Student: The target is the enamine deaminase RidA from Acetobacter, with this sequence: MTMVCEQERDGISLRRVRGFDRHADHFPPRMSEQLRLAFSAGRAALAARGASMTDVVRVIYRVKDTEGLPHCAPFLYGAFGERQPISTLLVVPEFERPDVEIEIDLIARLPERTAPL

The starting design is an 84-residue minibinder: MIRITAEIKEGKVTIPIVAEFDEEKKLVGVNYDIKVKGKLSKEELEELLKKLLEFRRDFYRKNSKFFKEKGVKEYQVDWQFTYQ

Predicted structure:
């Protein structure tokens, strides 16, 4: 998949995160399953860089329509728990691949390490 | 310039809403400022999302002809949570 990772001094941006099912070799037809897999991919990419989903301060969701979004609530909760990050939803006319239903960006901030007072 | 404010108040959740059309960007946006007393369960989050999308759907439906005539290029939803 075409995920783009950009790392800066105090932050990590994961862009174009998508929910491809490598075991089934396809994008699942349901938006909620794609989101679950996208969060899994994002979590792994953050972990590889010393971060976790709790470092995520903003999420951008891109969808073709909003009909499936309420079904995504369990996975939003699973990813971020009781405290959701700042979120933006963009409704786009289409993706370059018609089987993509949702694409996300995850913006994480790393805590500044400071000397003890 | 279209700018509508509303508020959803239900149980431990209060949601000031701003819905507007940005003429320069040709963007229709809805912002939800979700204020929660306590914590949200998984089921409460699902119900909340349904209510927010229902509001958005009604807003877009009621204004769809106007937005089409104005050449809307993008629809955006923002939400942020404040826990008390």
């Amino acid at each position: 998949m075409t995920m783009v990772c950009e790392q800066e001094r105090d932050g990590i941006s994961l862009r174009r995160v998508r929910g491809f099912d490598r075991h089934a070799d396809h994008f699942p037809p349901r938006m909620s399953e794609q989101l679950r897999l996208a969060f899994s991919a994002g979590r792994a990419a953050l972990a590889a860089r010393g971060a976790s989903m709790t470092d995520v301060v903003r999420v951008i969701y891109r969808v073709k329509d909003t009909e499936g979004l309420p079904h995504c609530a369990p996975f939003l909760y699973g990813a971020f728990g009781e405290r959701q990050p700042i979120s933006t939803l963009l409704v786009v006319p289409e993706f370059e691949r018609p089987d993509v239903e949702i694409e996300i960006d995850l913006i994480a901030r790393l805590p500044e390490r400071t000397a003890p007072l | 310039m279209i700018r509508i404010t509303a508020e959803i108040k239900e149980g431990k959740v209060t949601i000031p809403i701003v819905a507007e059309f940005d003429e320069e960007k040709k963007l229709v946006g809805v912002n939800y400022d979700i204020k929660v007393k306590g914590k949200l369960s998984k089921e409460e989050l699902e119900e909340l999302l349904k209510k927010l999308l229902e509001f958005r759907r009604d807003f877009y439906r009621k204004n769809s002809k106007f937005f089409k005539e104005k050449g809307v290029k993008e629809y955006q939803v923002d939400w942020q949570f404040t826990y008390q």

How does it sit on the target?

Tutor: The structures here are computed, so every effect on binding is a prediction rather than a measurement. The binder's fourth strand pairs with a target strand, Val77 and Trp79 making backbone hydrogen bonds to target Leu89 and Ser87. Its first helix lays Leu45, Leu49 and Leu53 against the target's helical stretch from Leu69 to Tyr77. From a binder loop, Lys39 forms a salt bridge with target Glu82.

Student: What happens when the binder takes Gln80 to Tyr and Phe81 to Ser?

Tutor: This variant is predicted to bind much more weakly and cannot be placed reliably. In the strand, Phe81 rests on target Gln84, while Gln80 only grazes target Ile86. Losing the phenyl ring may matter, but neither mutation is isolated.

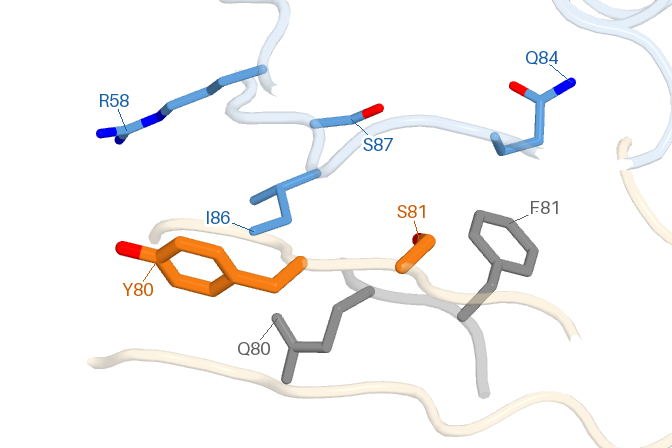
Phe81 to Ser and Gln80 to Tyr near target Gln84 and Ile86, with old side chains gray, new ones orange and target residues blue. Here and below, any dashes link polar atoms that lie close in one sampled model; the description keeps to bonds found in a majority of the models.

Student: What about Lys39 to Arg with Asp78 to Pro?

Tutor: The modelled interaction gets far weaker, with no dependable pose. Arginine keeps the charge that pairs with target Glu82. Proline cannot replace Asp78's hydrogen bond to target Thr88 and lacks a backbone NH, so it plausibly disrupts the strand.

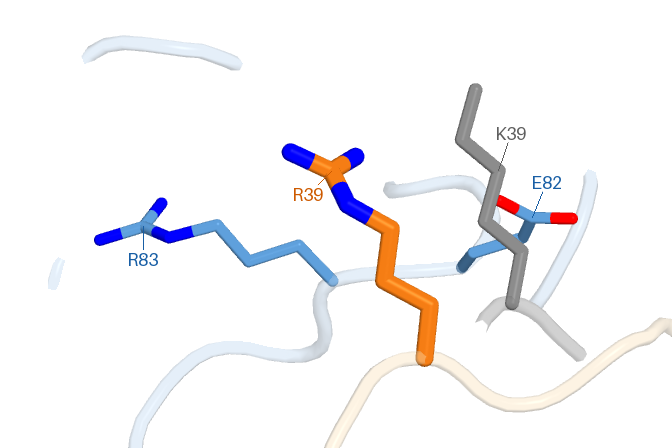
Lys39 to Arg beside target Glu82 and Arg83.

Student: And Leu40 to Gln with Lys50 to Arg?

Tutor: Predicted binding weakens. Arg50 lies against target Pro70 as the lysine does, but loop residue 40 gives up its faint contact with target Tyr77 and Glu82. Neighbouring Lys39 also stops packing against that glutamate, suggesting a disturbed loop.

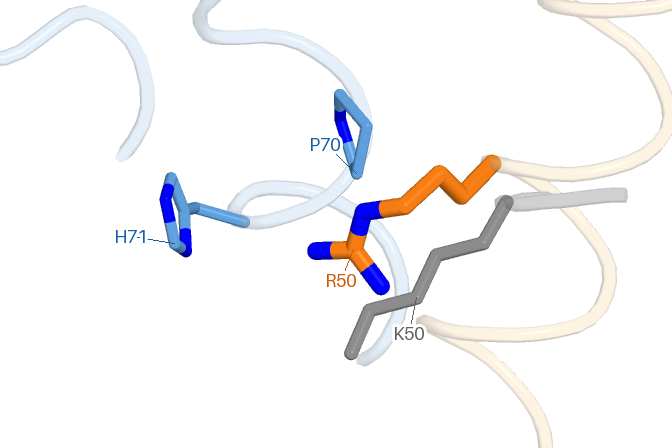
Lys50 to Arg near target Pro70 and His71.

Student: How about Leu53 to Tyr and Gln80 to Ile?

Tutor: Expected binding is about the same. The larger helix residue trades target Leu69 and Pro70 for Thr66 and Glu67, and position 80 still only brushes target Ile86. The starting design remains our reference, the best so far.

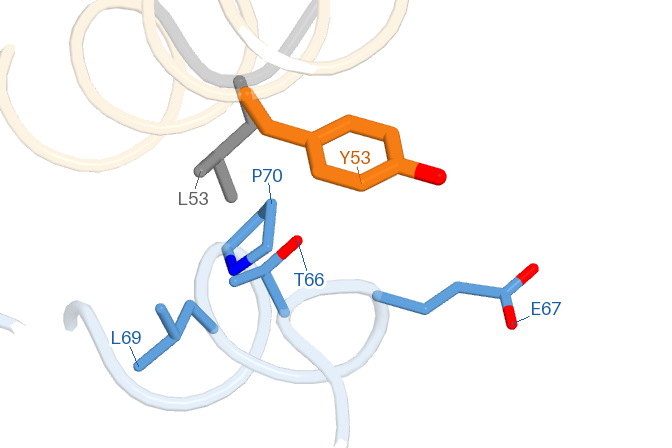
Leu53 to Tyr among target Thr66, Glu67, Leu69 and Pro70.

Student: What do Lys42 to Glu and Leu45 to Trp do?

Tutor: The variant is predicted to bind more tightly and becomes the reference. Trp45 keeps leucine's contacts with target Leu76, Tyr77 and Gln84 and adds Ala73, while Glu42 retains target Tyr77 but loses Pro74. The broad indole may cover this largely nonpolar patch better, though either helix mutation could contribute.

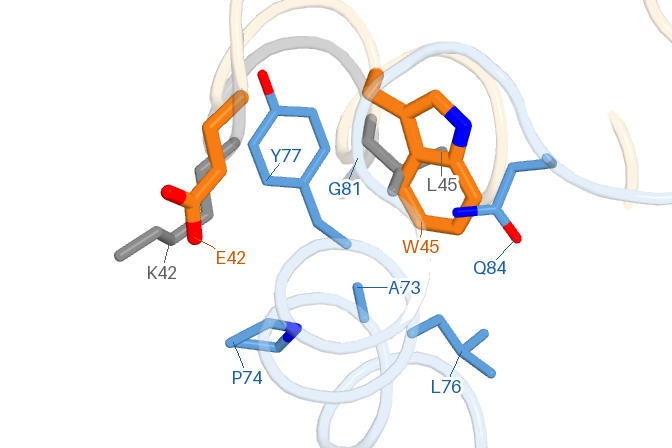
Leu45 to Trp and Lys42 to Glu against target Ala73, Pro74, Leu76 and Tyr77.

Student: From there, what about Val77 to Phe and Tyr83 to Asn?

Tutor: The computed interaction gets weaker. Phe77 keeps the backbone bond to target Leu89 but loses valine's packing there. Tyr83 leans on target Glu82 and Arg83 and bonds to the former's backbone, whereas the shorter asparagine makes no lasting contact. Both losses could count.

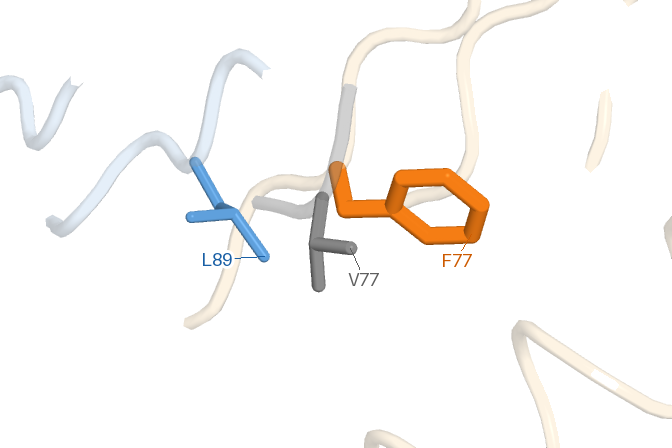
Val77 to Phe beside target Leu89.

Student: And Trp79 to Met with Tyr83 to Phe?

Tutor: Predicted binding is essentially unchanged, so the reference stays. Met79 keeps the backbone bond and packing with target Ser87, but drops tryptophan's additional hydrogen bond there and its contacts with target Tyr61 and Leu89. Phe83, lacking a hydroxyl, loses its bond to target Glu82 yet still rests against it.

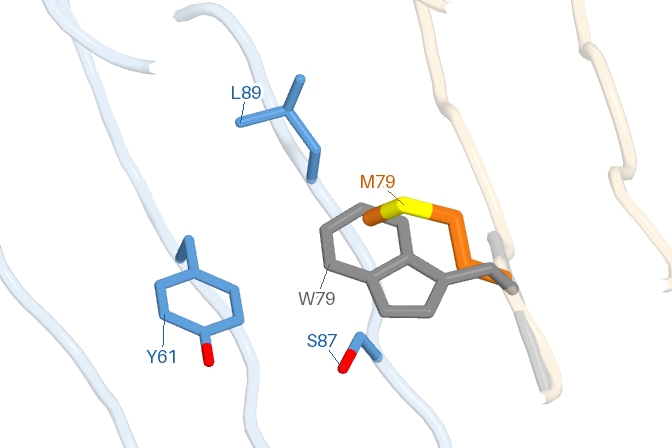
Trp79 to Met near target Tyr61, Ser87 and Leu89.

Student: What about Trp79 to Ser and Phe81 to Ser?

Tutor: This one is expected to bind more weakly, and it adopts a different pose. Ser79 loses the pairing with target Ser87 and merely grazes Glu67, while position 81 leaves target Gln84. Two small polar side chains probably offer too little surface to seat the strand.

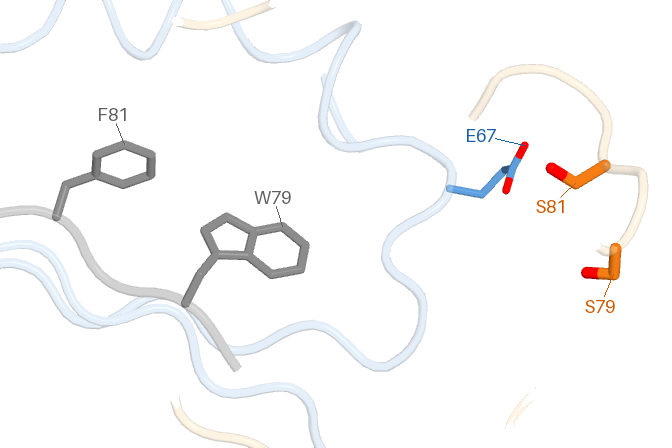
Trp79 to Ser and Phe81 to Ser with target Glu67, the old binder laid onto the new pose.

Student: How do Glu42 to Pro and Asp78 to Val fare?

Tutor: Modelled binding becomes much weaker. Pro42 still meets target Tyr77, but Val78 loses aspartate's hydrogen bond and packing with target Thr88, hardly reaching it. Giving those up without replacement may be costly, and proline could also alter the start of the helix.

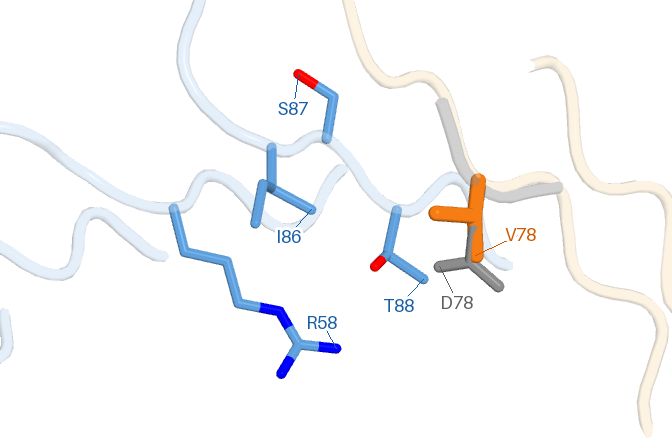
Asp78 to Val near target Arg58, Ser87 and Thr88.

Student: And Leu40 to Arg with Ser41 to Tyr?

Tutor: The prediction is far weaker binding, with no trustworthy placement. In the reference, Leu40's backbone bonds to target Glu82 and Ser41 skims target Tyr77. Larger side chains might distort this loop, but that is only an inference.

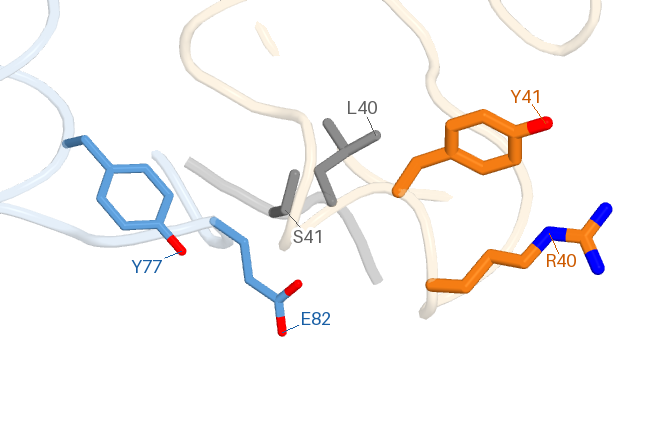
Leu40 to Arg and Ser41 to Tyr near target Tyr77 and Glu82, the variant laid onto the earlier pose.

Student: What about Leu40 to Phe and Arg56 to Lys?

Tutor: It is predicted to bind much more weakly. Residue 40's backbone bond moves from target Glu82 to Tyr77. In the helix, Lys56 keeps arginine's faint contact with target Thr66 but not Val91. These modest changes do not explain so large a drop.

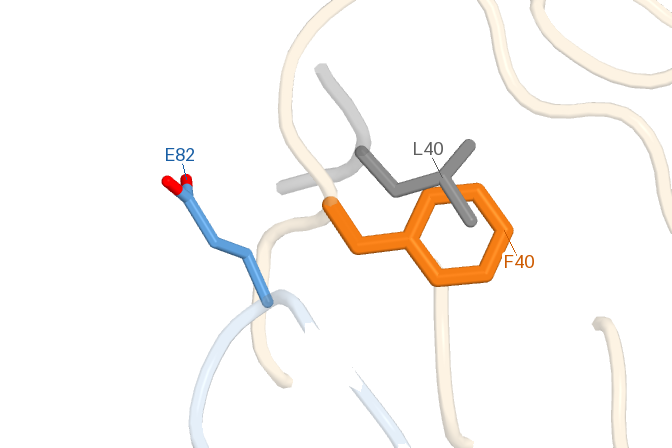
Leu40 to Phe beside target Glu82.

Student: What comes of Trp79 to Met with Gln80 to Asn?

Tutor: The modelled interaction gets stronger, and both mutations enter the reference. Met79 holds the backbone pairing with target Ser87, and Asn80, like glutamine, only brushes target Ile86. Elsewhere, Lys39 regains its salt bridge, and Trp45 and Tyr83 bond to the backbones of target Ala73 and Gln84, though other bonds disappear. Since Met79 is neutral alongside Phe83, the accompanying mutation seems to matter.

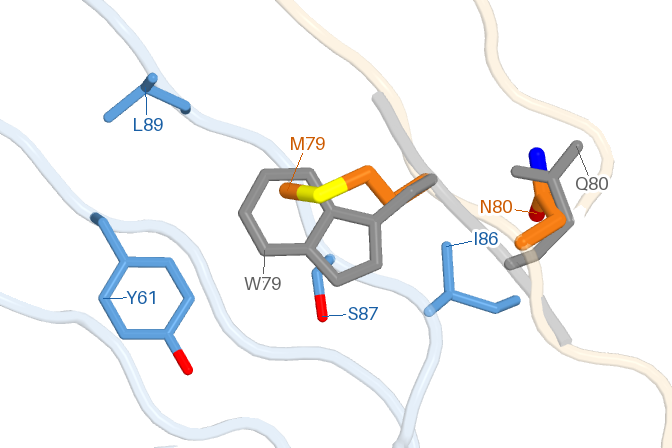
Trp79 to Met and Gln80 to Asn near target Tyr61, Ile86, Ser87 and Leu89.

Student: And Ser41 to Thr with Asp78 to Ile?

Tutor: Tighter binding is predicted, making this the reference. The pose shifts, and Ile78 exchanges the hydrogen bond to target Thr88 for packing against Leu90. Binder Leu49 gains target Leu69 and Pro70, while Thr41 stays peripheral. Unlike valine earlier, isoleucine finds a nonpolar partner, which may repay the lost bond.

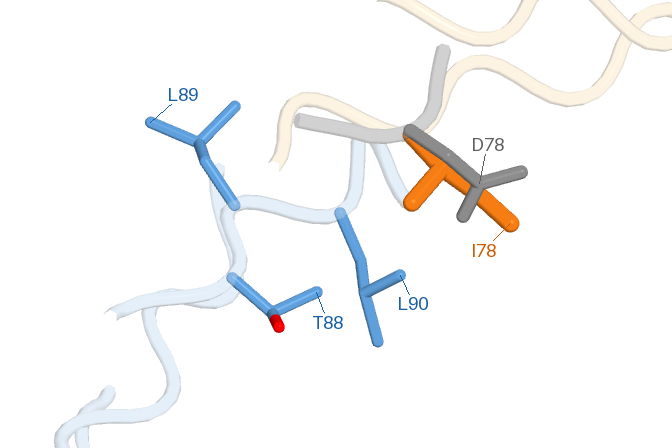
Asp78 to Ile near target Thr88, Leu89 and Leu90, the old binder laid onto the new pose.

Student: What about Gly29 to Lys and Leu53 to Val?

Tutor: This variant is predicted to bind more tightly, so both carry forward. Position 29, in the third strand, makes no lasting target contact either way, and Val53 meets target Thr66, Glu67 and Pro70 just as leucine does. The contacts leave the gain unexplained, although replacing glycine might steady the binder's sheet.

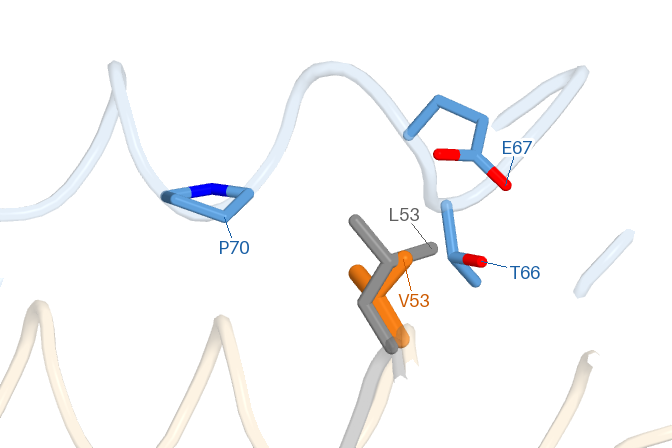
Leu53 to Val against target Thr66, Glu67 and Pro70.

Student: How about Glu42 to Lys and Lys62 to Ile?

Tutor: Computed binding holds about level, and the reference stands. Either charge at 42 lies against target Pro74 and Tyr77, and helix position 62 stays out of the interface. This hints that Trp45 matters more than Glu42 in their shared gain.

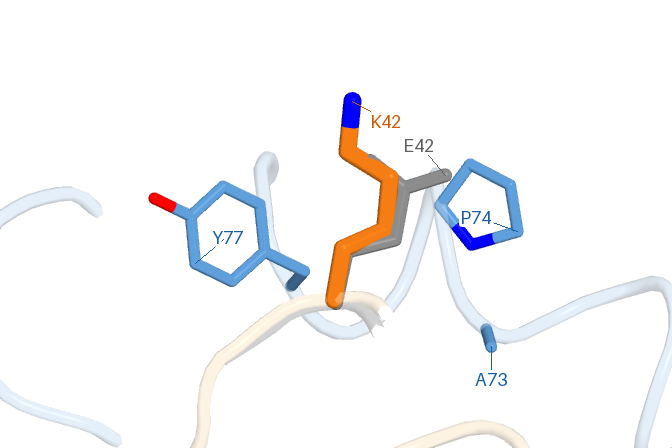
Glu42 to Lys near target Ala73, Pro74 and Tyr77.

Student: And Glu42 to Asn with Tyr83 to Gln?

Tutor: The modelled interaction weakens. Asn42 keeps glutamate's contacts. Gln83 adds hydrogen bonds to the backbones of target Glu82 and Gln84 but loses tyrosine's packing against target Pro85, so a ring may be worth more here than extra polar bonds.

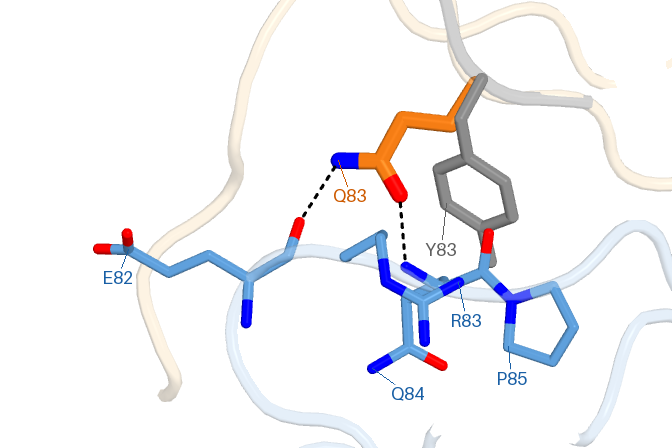
Tyr83 to Gln beside target Glu82, Arg83, Gln84 and Pro85.

Student: Which design is best overall?

Tutor: The reference carrying Gly29 to Lys, Ser41 to Thr, Lys42 to Glu, Leu45 to Trp, Leu53 to Val, Asp78 to Ile, Trp79 to Met and Gln80 to Asn. It is predicted to bind far more tightly than the start, with a confidently modelled interface. Its sequence is: MIRITAEIKEGKVTIPIVAEFDEEKKLVKVNYDIKVKGKLTEEEWEELLKKLVEFRRDFYRKNSKFFKEKGVKEYQVIMNFTYQ

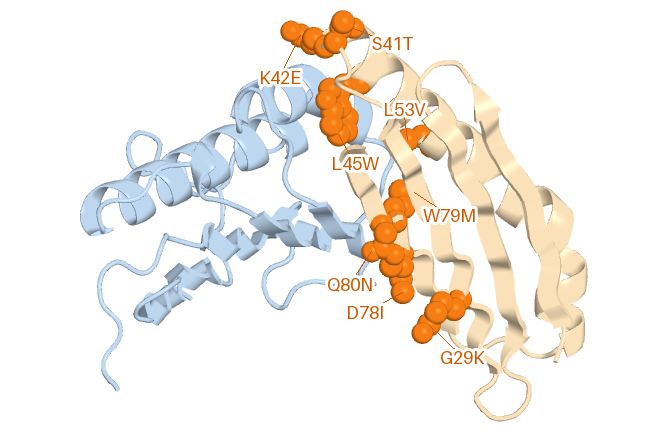
The final complex, with the target pale blue, the binder pale orange and side chains that differ from the start as orange spheres.

Student: So what does this target want from a binder?

Tutor: The predictions favor a paired strand beside a helix with a nonpolar face. Binder Val77, Met79 and Phe81 make backbone bonds to target Val91, Leu89 and Ser87, two residues along from the starting register. Nonpolar Ile78 covers target Leu90, polar Asn80 bonds to target Thr88, and an aromatic ring at 83 suits target Gln84 and Pro85.

On the helix, they favor bulky Trp45 over target Ala73, Leu76 and Tyr77, with aliphatic Leu49 and Val53 around target Pro70, while the charge at 42 seems unimportant. Positive Lys39, Arg56 and Arg57 pair with target Glu82, Asp65 and Glu67, respectively.

Because the mutations come in pairs, the cautions are tentative: the predictions argue against replacing the binder's Leu40, putting proline in its pairing strand, or trading its rings at 81 and 83 for smaller polar side chains.